Designing a nanobody against a bacterial acyltransferase

The starting design was a 120-residue nanobody (VHH), modelled with all three of its CDR loops against an acyltransferase from Pseudomonadota. The target sequence may represent only one domain of the enzyme.

Target: MNRFNPGYFTEDELRDFGIASVGVNVRVARNCTIIGLANISIGDNVRIDGYSTITASGEGFFKLGSYIHLGGHSTILATGGVVMDDFTCISHGVRIYTTSDDYSGEIITNP

Starting nanobody: QVQLVESGGGLVQPGGSLRLSCAASGFKLSYYDISWVRQAPGEGFEWVSSIWGNGRILDGDSAKGRFTTSRDDAKNTLYLQMSNLQPEDTGVYYCATDKFGSKYGRYDSWGQGTQVTVSS

Co-folded model of the target and the binder:
């Protein structure tokens, strides 16, 4: 790990920072911005790449299953709740926005 | 290798109480969202409650005001304290790993269940 490749948080660091649930083989890039840690659950074998912004504050939640790769530079506004099922691979630069009124997992995204 | 074993069920009169246990081995309960789920004879599964790794508890309609979920991390054991039991609470109670910790949950690993029977 160096100043140009800051690496990933360990699973224990993620749990210590207050993420609600963290399984095994989980890597989250250290240069992500993550708000609402207590509302985030992460399964097994998950990688979240750098410069992503994830917000699950208030009544929101962000739940990831297992075998997931979230590409870098992504924005997840999970104020209305976001669920990523097992085996989801999302390329970099994805924008997902939800509101607190969206309980069904229907996601409104802008082109 | 991953195993969940429920216990503590039995026969109880209406208004009575039971405490169910779910002992886990092969993984740490505190790493995952875990749910209590029940099945009445001839019915589908009903979500009862969930506990997240950080201890946050979500209760289903059947549990509100009557059932309390808790976890002992040192014993790697989940508990369901049930009170004011009624005949409609009769069924088999399971604990399950639940990736979503809610009524929308998908359950990956299950115990064998423990029978709860409420009859006068």
């Amino acid at each position: 790990m160096n100043r140009f490749n800051p690496g990933y948080f360990t699973e224990d660091e993620l749990r210590d920072f207050g993420i609600a649930s963290v399984g095994v083989n989980v890597r989250v890039a250290r240069n992500c911005t993550i708000i609402g840690l207590a509302n985030i659950s992460i399964g097994d074998n998950v990688r979240i790449d750098g410069y992503s912004t994830i917000t699950a504050s208030g009544e929101g939640f962000f739940k990831l299953g297992s075998y997931i790769h979230l590409g870098g530079h992504s924005t997840i506004l999970a104020t209305g709740g976001v669920v990523m099922d097992d085996f989801t691979c999302i390329s970099h630069g994805v924008r997902i926005y939800t509101t607190s009124d969206d309980y069904s997992g229907e996601i409104i995204t802008n082109p | 290798q991953v195993q969940l074993v429920e216990s503590g069920g039995g026969l109880v009169q209406p208004g009575g109480s039971l405490r169910l246990s779910c002992a886990a081995s092969g993984f740490k309960l505190s790493y995952y969202d875990i749910s209590w789920v029940r099945q009445a004879p001839g019915e589908g599964f009903e979500w009862v409650s969930s506990i997240w790794g950080n201890g946050r508890i979500l209760d289903g309609d059947s549990a509100k005001g009557r059932f309390t979920t808790s976890r002992d991390d040192a014993k790697n054991t989940l508990y369901l304290q049930m009170s004011n039991l009624q005949p409609e609470d009769t069924g088999v109670y399971y604990c399950a790993t639940d990736k979503f910790g809610s009524k929308y949950g998908r359950y990956d690993s299950w115990g064998q269940g423990t029978q709860v029977t409420v009859s006068s």

Residues are numbered sequentially along each chain, not by an antibody scheme. All structures and binding effects here are computed predictions, which only experiments could confirm.

CDR1 and CDR2 lay along the target loop running from Ala20 to Val24, where the binder's Tyr31, Gly53 and Asn54 made backbone hydrogen bonds. Nearby, the binder's Tyr32 reached the target's Asp44, and its Asp33 paired with the target's Lys63. In CDR3, Phe100 rested on the target's Val83, Arg106 formed a salt bridge with the target's Asp85, and Asp108 sat near the like charge of the target's Asp86. Each step altered the incumbent, meaning the best design so far, and was compared with it.

1. Isoleucine in place of Asp33, in CDR1, came out behind in the prediction. The aspartate had hydrogen-bonded to the target's Ser21 and Ser41 and formed a salt bridge with its Lys63. Isoleucine could do neither and only grazed the serines, so in this setting polar contacts seem to have been given up for little return. The starting design remained the incumbent.

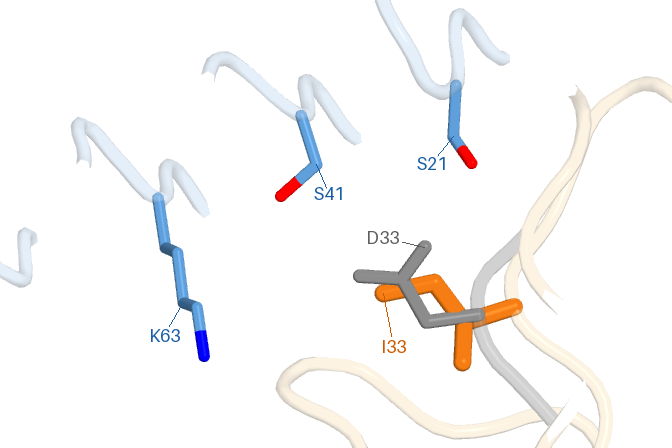
Isoleucine in place of Asp33, with the old side chain in gray, the new one in orange and the target's Ser21, Ser41 and Lys63 in blue. Throughout, dashed lines are the polar contacts of just the one model drawn; some don't hold up in repeat predictions, and the text doesn't count them.

2. Glutamate in place of Leu58, in CDR2, together with phenylalanine in place of Tyr104, in CDR3, came out ahead in the prediction. Neither original residue had touched the target consistently, nor did Glu58, but Phe104 settled against the target's Phe61 and Val83. Shedding a hydroxyl plausibly suited the ring to that nonpolar patch, although neither change was tested alone. The binder's Trp52 also gained contact with the target's Ser41, while its Asn54 lost a hydrogen bond to the backbone of the target's Ala38. Both changes were kept.

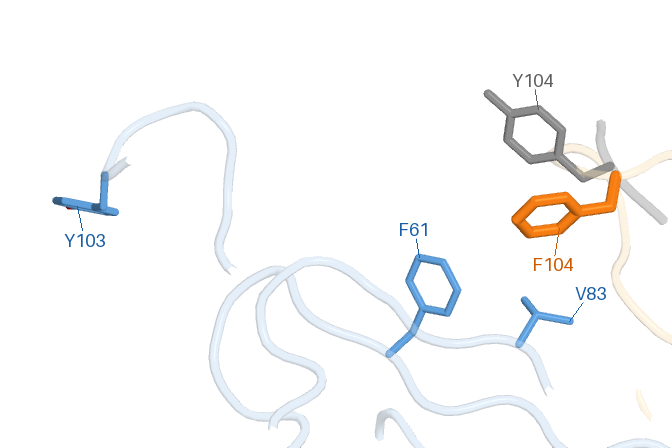
Phenylalanine in place of Tyr104, with the target's Phe61, Val83 and Tyr103.

3. Isoleucine in place of Asp33, now on the new incumbent, came out ahead in the prediction and was carried forward. As before, it gave up the aspartate's bonds to the target's Ser21, Ser41 and Lys63 and made little contact itself. This time the binder's Lys99 came to rest on the target's Gly65 and the backbone of its Phe100 bonded to the target's Lys63, while its Trp52 lost contact with the target's Asn39, Ser41 and Lys63. The altered CDR3 may have been better able to engage the released lysine. The same change could thus have opposite effects in different backgrounds.

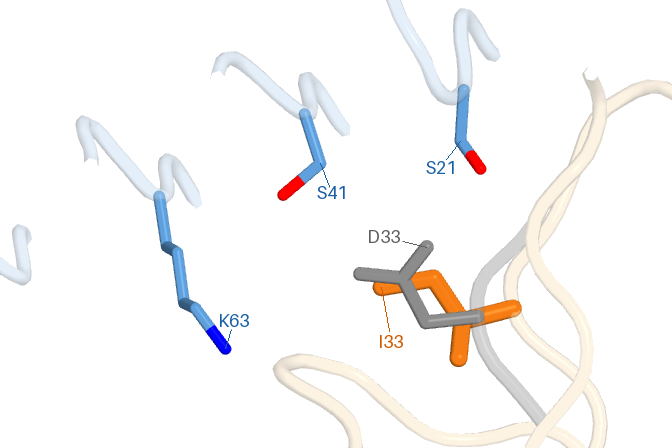
Isoleucine in place of Asp33, beside the target's Ser21, Ser41 and Lys63.

4. With aspartate in place of Gly53, in CDR2, and lysine in place of Phe104, the design came out far behind, and the prediction could not place it reliably. Gly53 had bonded through its backbone to the target's Ala20 and Ser21, and Phe104 had leaned on the target's Phe61. Crowding at the first site or a charge on the nonpolar patch could each have been responsible.

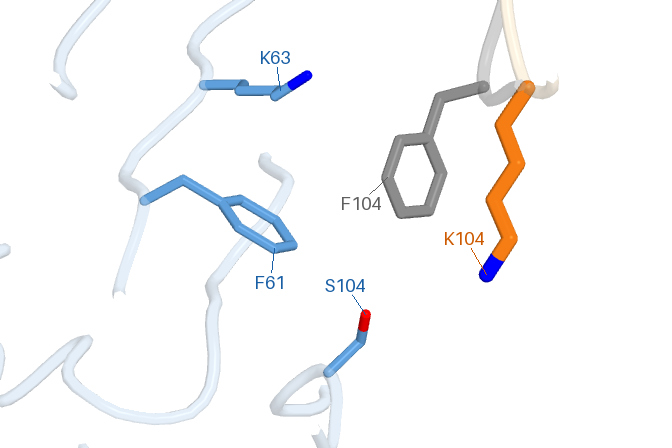
Lysine in place of Phe104, laid onto the earlier design's pose, with the target's Phe61, Lys63 and Ser104.

5. Arginine in place of Tyr31, in CDR1, left the design behind in the prediction. The tyrosine had lain against the target's Val24 and against Arg15, on a target helix. Arginine preserved the Val24 contact and the backbone bond to the target's Val22, but brought its positive charge close to Arg15. Exchanging ring packing for repulsion was the likely cost.

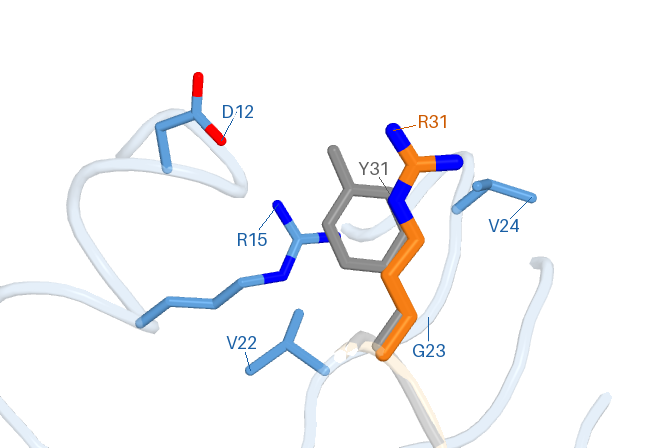
Arginine in place of Tyr31, with the target's Asp12, Arg15 and Val22 to Val24.

6. Phenylalanine in place of Tyr32, in CDR1, combined with tyrosine in place of Arg106, in CDR3, came out far behind, with no dependable binding mode predicted. Tyr32 had packed against the target's Gly23 and Asp44 and hydrogen-bonded to the latter, while Arg106 had formed salt bridges with the target's Asp85 and Asp86. Both changes removed a partner for a carboxylate, and this step could not separate their effects.

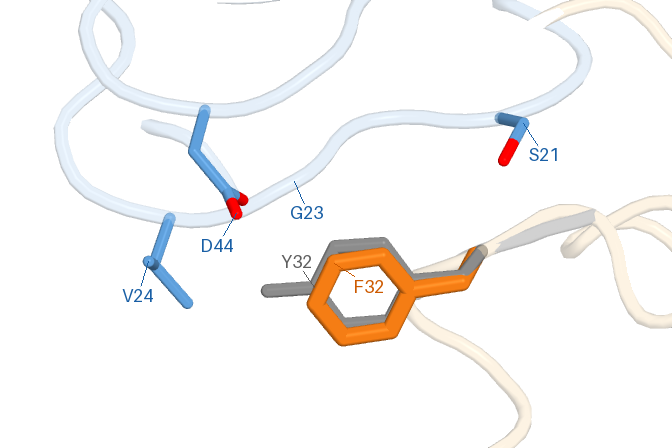
Phenylalanine in place of Tyr32, near the target's Ser21, Gly23, Val24 and Asp44.

7. Alanine in place of Tyr31 put the design far behind in the prediction, and its position on the target became uncertain. A methyl group could hardly cover the target's Arg15 and Val24 as the ring had. Since arginine had retained the Val24 contact and cost less, side-chain bulk here probably helped hold the binder's backbone against the target's Val22.

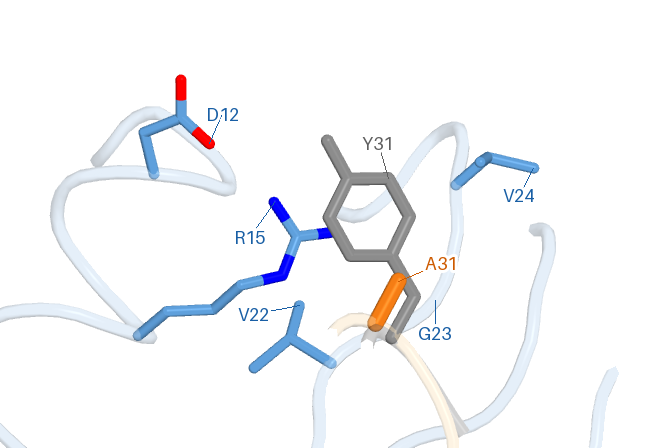
Alanine in place of Tyr31, with the target's Asp12, Arg15 and Val22 to Val24.

8. Arginine in place of Tyr31 along with methionine in place of Gly53 came out far behind in the prediction, without a trustworthy pose. Both original residues had made backbone bonds to the target loop, at Val22 and Ala20 respectively. The arginine alone had been less damaging, which suggested that a side chain at position 53 added to the harm.

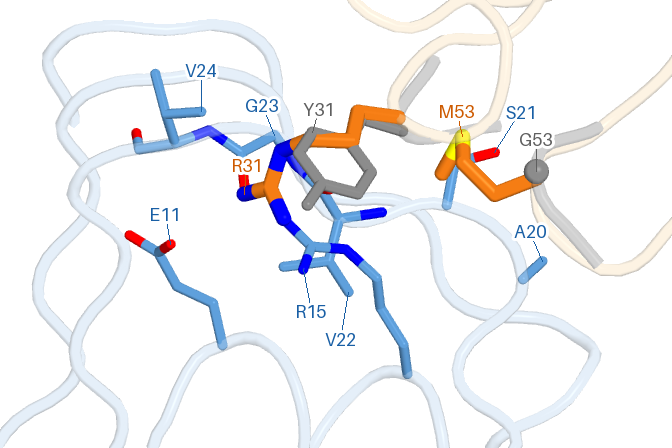
Arginine in place of Tyr31 and methionine in place of Gly53, laid onto the earlier design's pose, with the target's Arg15 and Ala20 to Val24.

9. Tyrosine in place of Trp52, in CDR2, came out ahead in the prediction and joined the incumbent. The tryptophan had by now been packing only on the target's Ala20. Tyrosine maintained that contact and added a hydrogen bond to the target's Lys63. A ring tipped with a hydroxyl apparently suited a site between a small nonpolar residue and an amine, even though the binder's Lys99 lost a hydrogen bond to the target's Ser66.

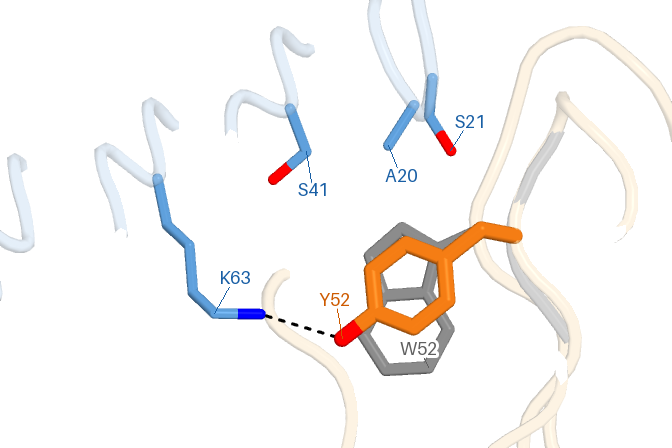
Tyrosine in place of Trp52, among the target's Ala20, Ser21, Ser41 and Lys63.

10. A design with arginine in place of Tyr32 and tyrosine in place of Gly53 came out far behind, and the prediction found no convincing placement. Arginine might in principle have paired with the target's Asp44, but it removed the ring lying on the target's Gly23. Tyrosine added bulk where the binder's backbone met the target's Ala20 and Ser21. Either could have disturbed the fit.

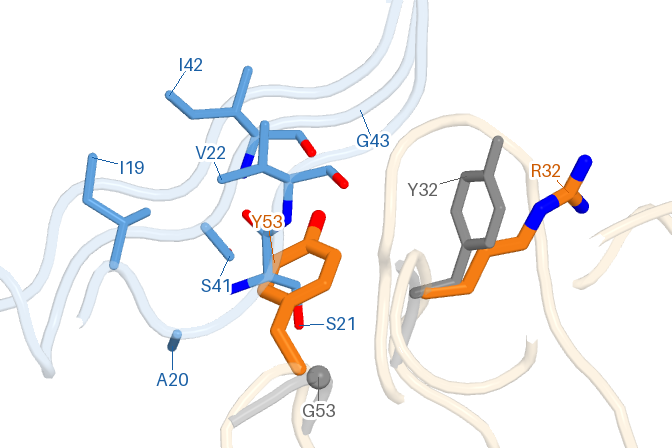
Tyrosine in place of Gly53 and arginine in place of Tyr32, laid onto the earlier design's pose, with the target's Ile19 to Val22 and Ser41 to Gly43.

11. Glutamate in place of Gly53, on its own, came out far behind in the prediction and gave no reliable pose. Glycine lets a chain approach closely and adopt backbone angles that other residues find costly. Either property could have been needed for its hydrogen bonds to the target's Ala20 and Ser21.

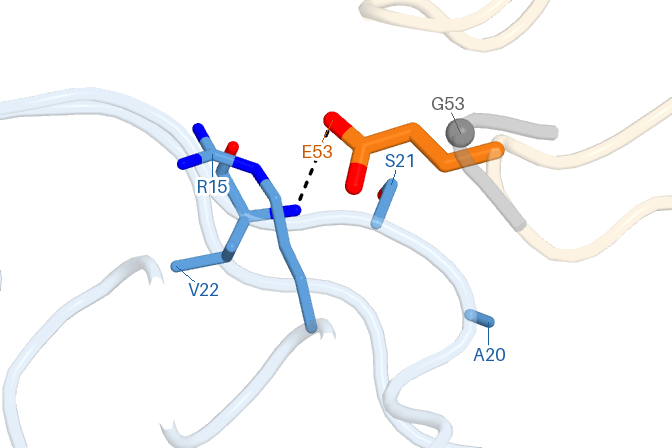
Glutamate in place of Gly53, with the target's Arg15, Ala20, Ser21 and Val22.

12. Glutamate in place of Asn54, in CDR2, plus leucine in place of Arg106 fell far behind in the prediction, leaving the binding mode unresolved. Asn54 had rested on the target's Ala20 and bonded to it backbone to backbone, and Arg106 had paired with the target's Asp85. Leucine could not make that salt bridge, and glutamate may have upset the CDR2 loop, but their shares of the loss were unknown.

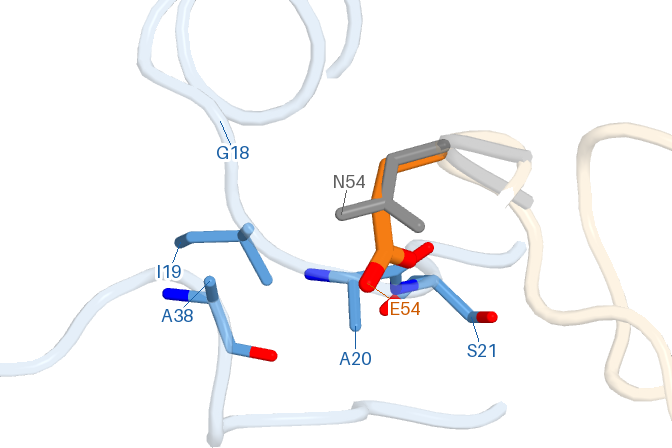
Glutamate in place of Asn54, laid onto the earlier design's pose, with the target's Gly18 to Ser21 and Ala38.

13. Phenylalanine in place of Tyr32, this time alone, came out far behind in the prediction. The ring still lay on the target's Gly23 and Asp44, but the hydrogen bond to Asp44 was gone. The binder's Tyr31 also lost its backbone bond to the target's Val22, and its Phe104 lost the target's Val83, although its Lys99 regained the target's Ser66. The hydroxyl therefore seemed to help position the wider interface.

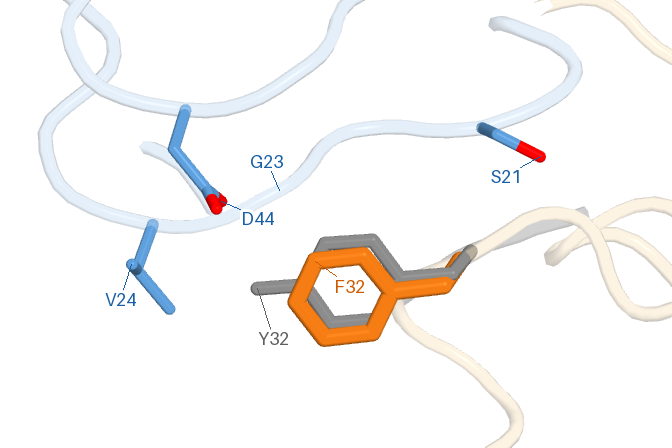
Phenylalanine in place of Tyr32, with the target's Ser21, Gly23, Val24 and Asp44.

14. With lysine in place of Tyr52, the design came out behind in the prediction. Contact with the target's Ala20 survived, but the hydrogen bond to the target's Lys63 gave way to neighbouring positive charges. That probably outweighed the bonds gained by the binder's Lys99 and Arg106 with the target's Ser66 and Asp86, respectively.

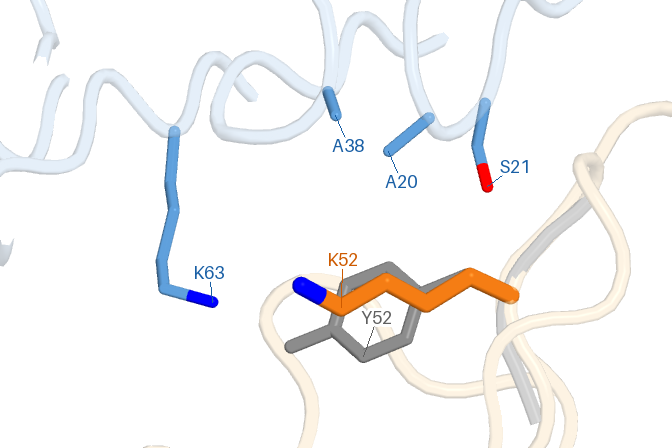
Lysine in place of Tyr52, near the target's Ala20, Ser21, Ala38 and Lys63.

15. Isoleucine in place of Phe100, in CDR3, came out behind in the prediction. The ring had spread over the target's Lys63, Val83 and Asp85, whereas isoleucine packed only on Val83, though the backbone bond to Lys63 held. The binder's Lys99 also lost the target's Gly65, and its Phe104 lost the target's Phe61 and Lys63. The broad ring appeared to support its CDR3 neighbours as well as cover the target.

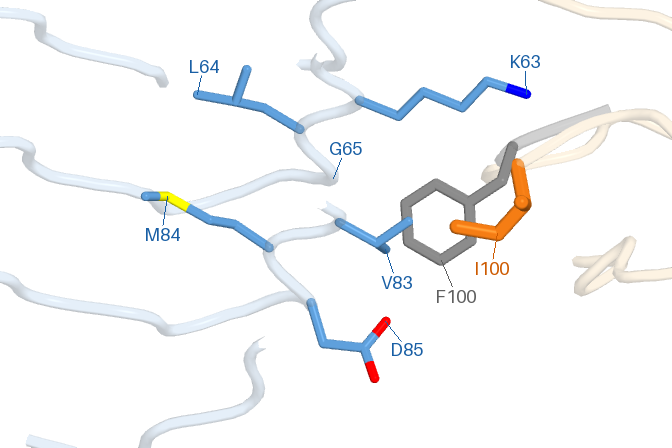
Isoleucine in place of Phe100, with the target's Lys63 to Gly65 and Val83 to Asp85.

16. Arginine in place of Gly53 landed far behind in the prediction, with no credible placement. The glycine's backbone bonds to the target's Ala20 and Ser21 were again at stake. Because positive and negative side chains had fared alike, lack of room or backbone strain was a likelier cause than the sign of the charge.

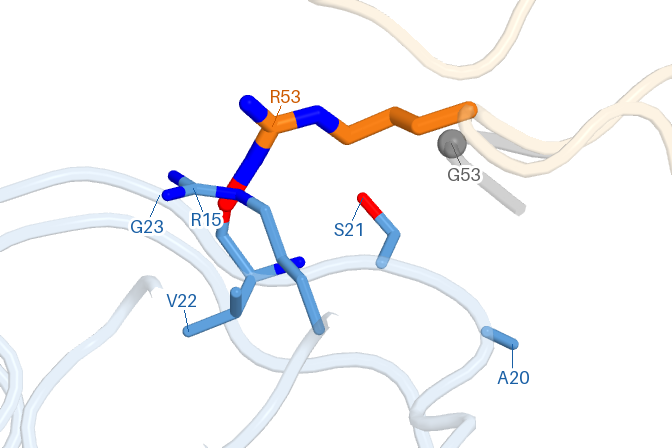
Arginine in place of Gly53, with the target's Arg15 and Ala20 to Gly23.

17. Leucine in place of Gly53 together with tyrosine in place of Phe100 came out far behind, and the predicted pose was unreliable. Leucine added bulk beside the target's Ala20 and Ser21, while tyrosine added a hydroxyl to the ring covering the target's Lys63, Val83 and Asp85. Losing the glycine had been enough for such an outcome before, so little could be learned about the tyrosine.

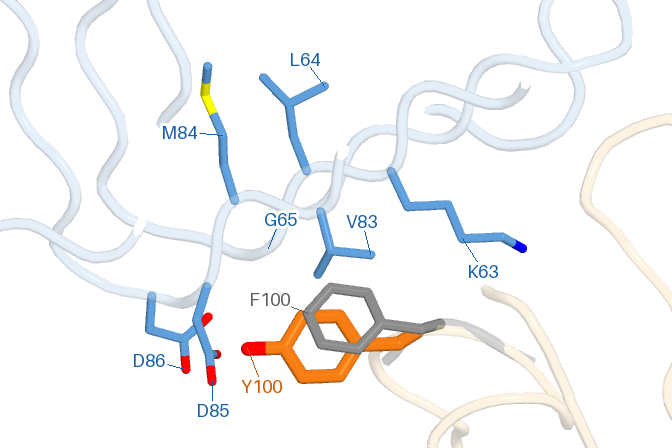
Tyrosine in place of Phe100, laid onto the earlier design's pose, with the target's Lys63 to Gly65 and Val83 to Asp86.

18. Glutamine in place of Phe100 came out far behind in the prediction. Like isoleucine, it kept the backbone bond to the target's Lys63 and packed only on its Val83, and the binder's Lys99 and Phe104 suffered the same losses. The contacts did not explain the larger penalty, though a polar amide may have been a poorer match for the valine.

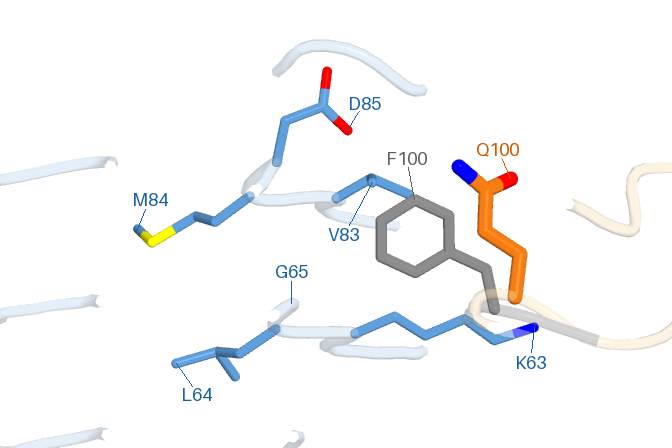
Glutamine in place of Phe100, with the target's Lys63 to Gly65 and Val83 to Asp85.

The best design was the incumbent from step 9, carrying Ile33, Tyr52, Glu58 and Phe104. It came out far ahead of the starting design in the prediction, and its interface was modelled with confidence.

Final nanobody: QVQLVESGGGLVQPGGSLRLSCAASGFKLSYYIISWVRQAPGEGFEWVSSIYGNGRIEDGDSAKGRFTTSRDDAKNTLYLQMSNLQPEDTGVYYCATDKFGSKFGRYDSWGQGTQVTVSS

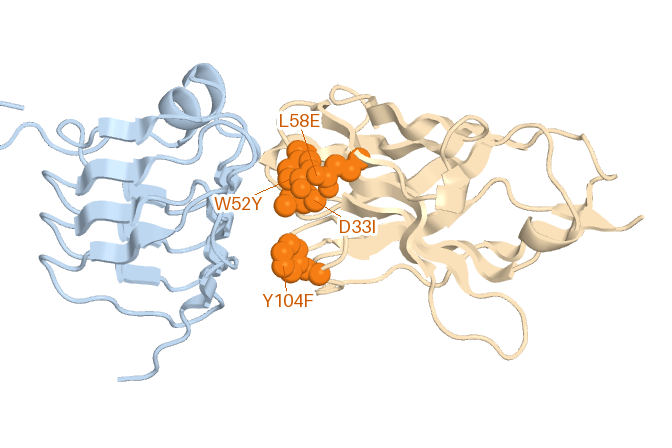
The final complex, with the target in pale blue, the binder in pale orange and the side chains that differ from the start as orange spheres.

Along the target's Ala20 to Val24 loop, the predictions favored close backbone pairing. On the binder, that meant glycine at 53, a tyrosine at 31 lying over the target's Arg15 and Val24, and a tyrosine at 32 whose hydroxyl reached the target's Asp44. A tyrosine at binder position 52 linked the target's Ala20 and Lys63.

Over the target strands carrying Phe61, Lys63 and Val83, the predictions favored phenylalanine at binder position 100 and, on less direct evidence, at 104. The binder's Asn54 met the target's Ala20, and its Lys99 and Arg106 paired with the target's Asp86 and Asp85, but none of these was tested alone. Isoleucine at 33 was favored only once positions 58 and 104 had changed.

The predictions argued against a side chain at binder position 53, removing the hydroxyl at 32, giving up the ring at 31 or 100, and placing positive charge beside the target's Arg15 or Lys63.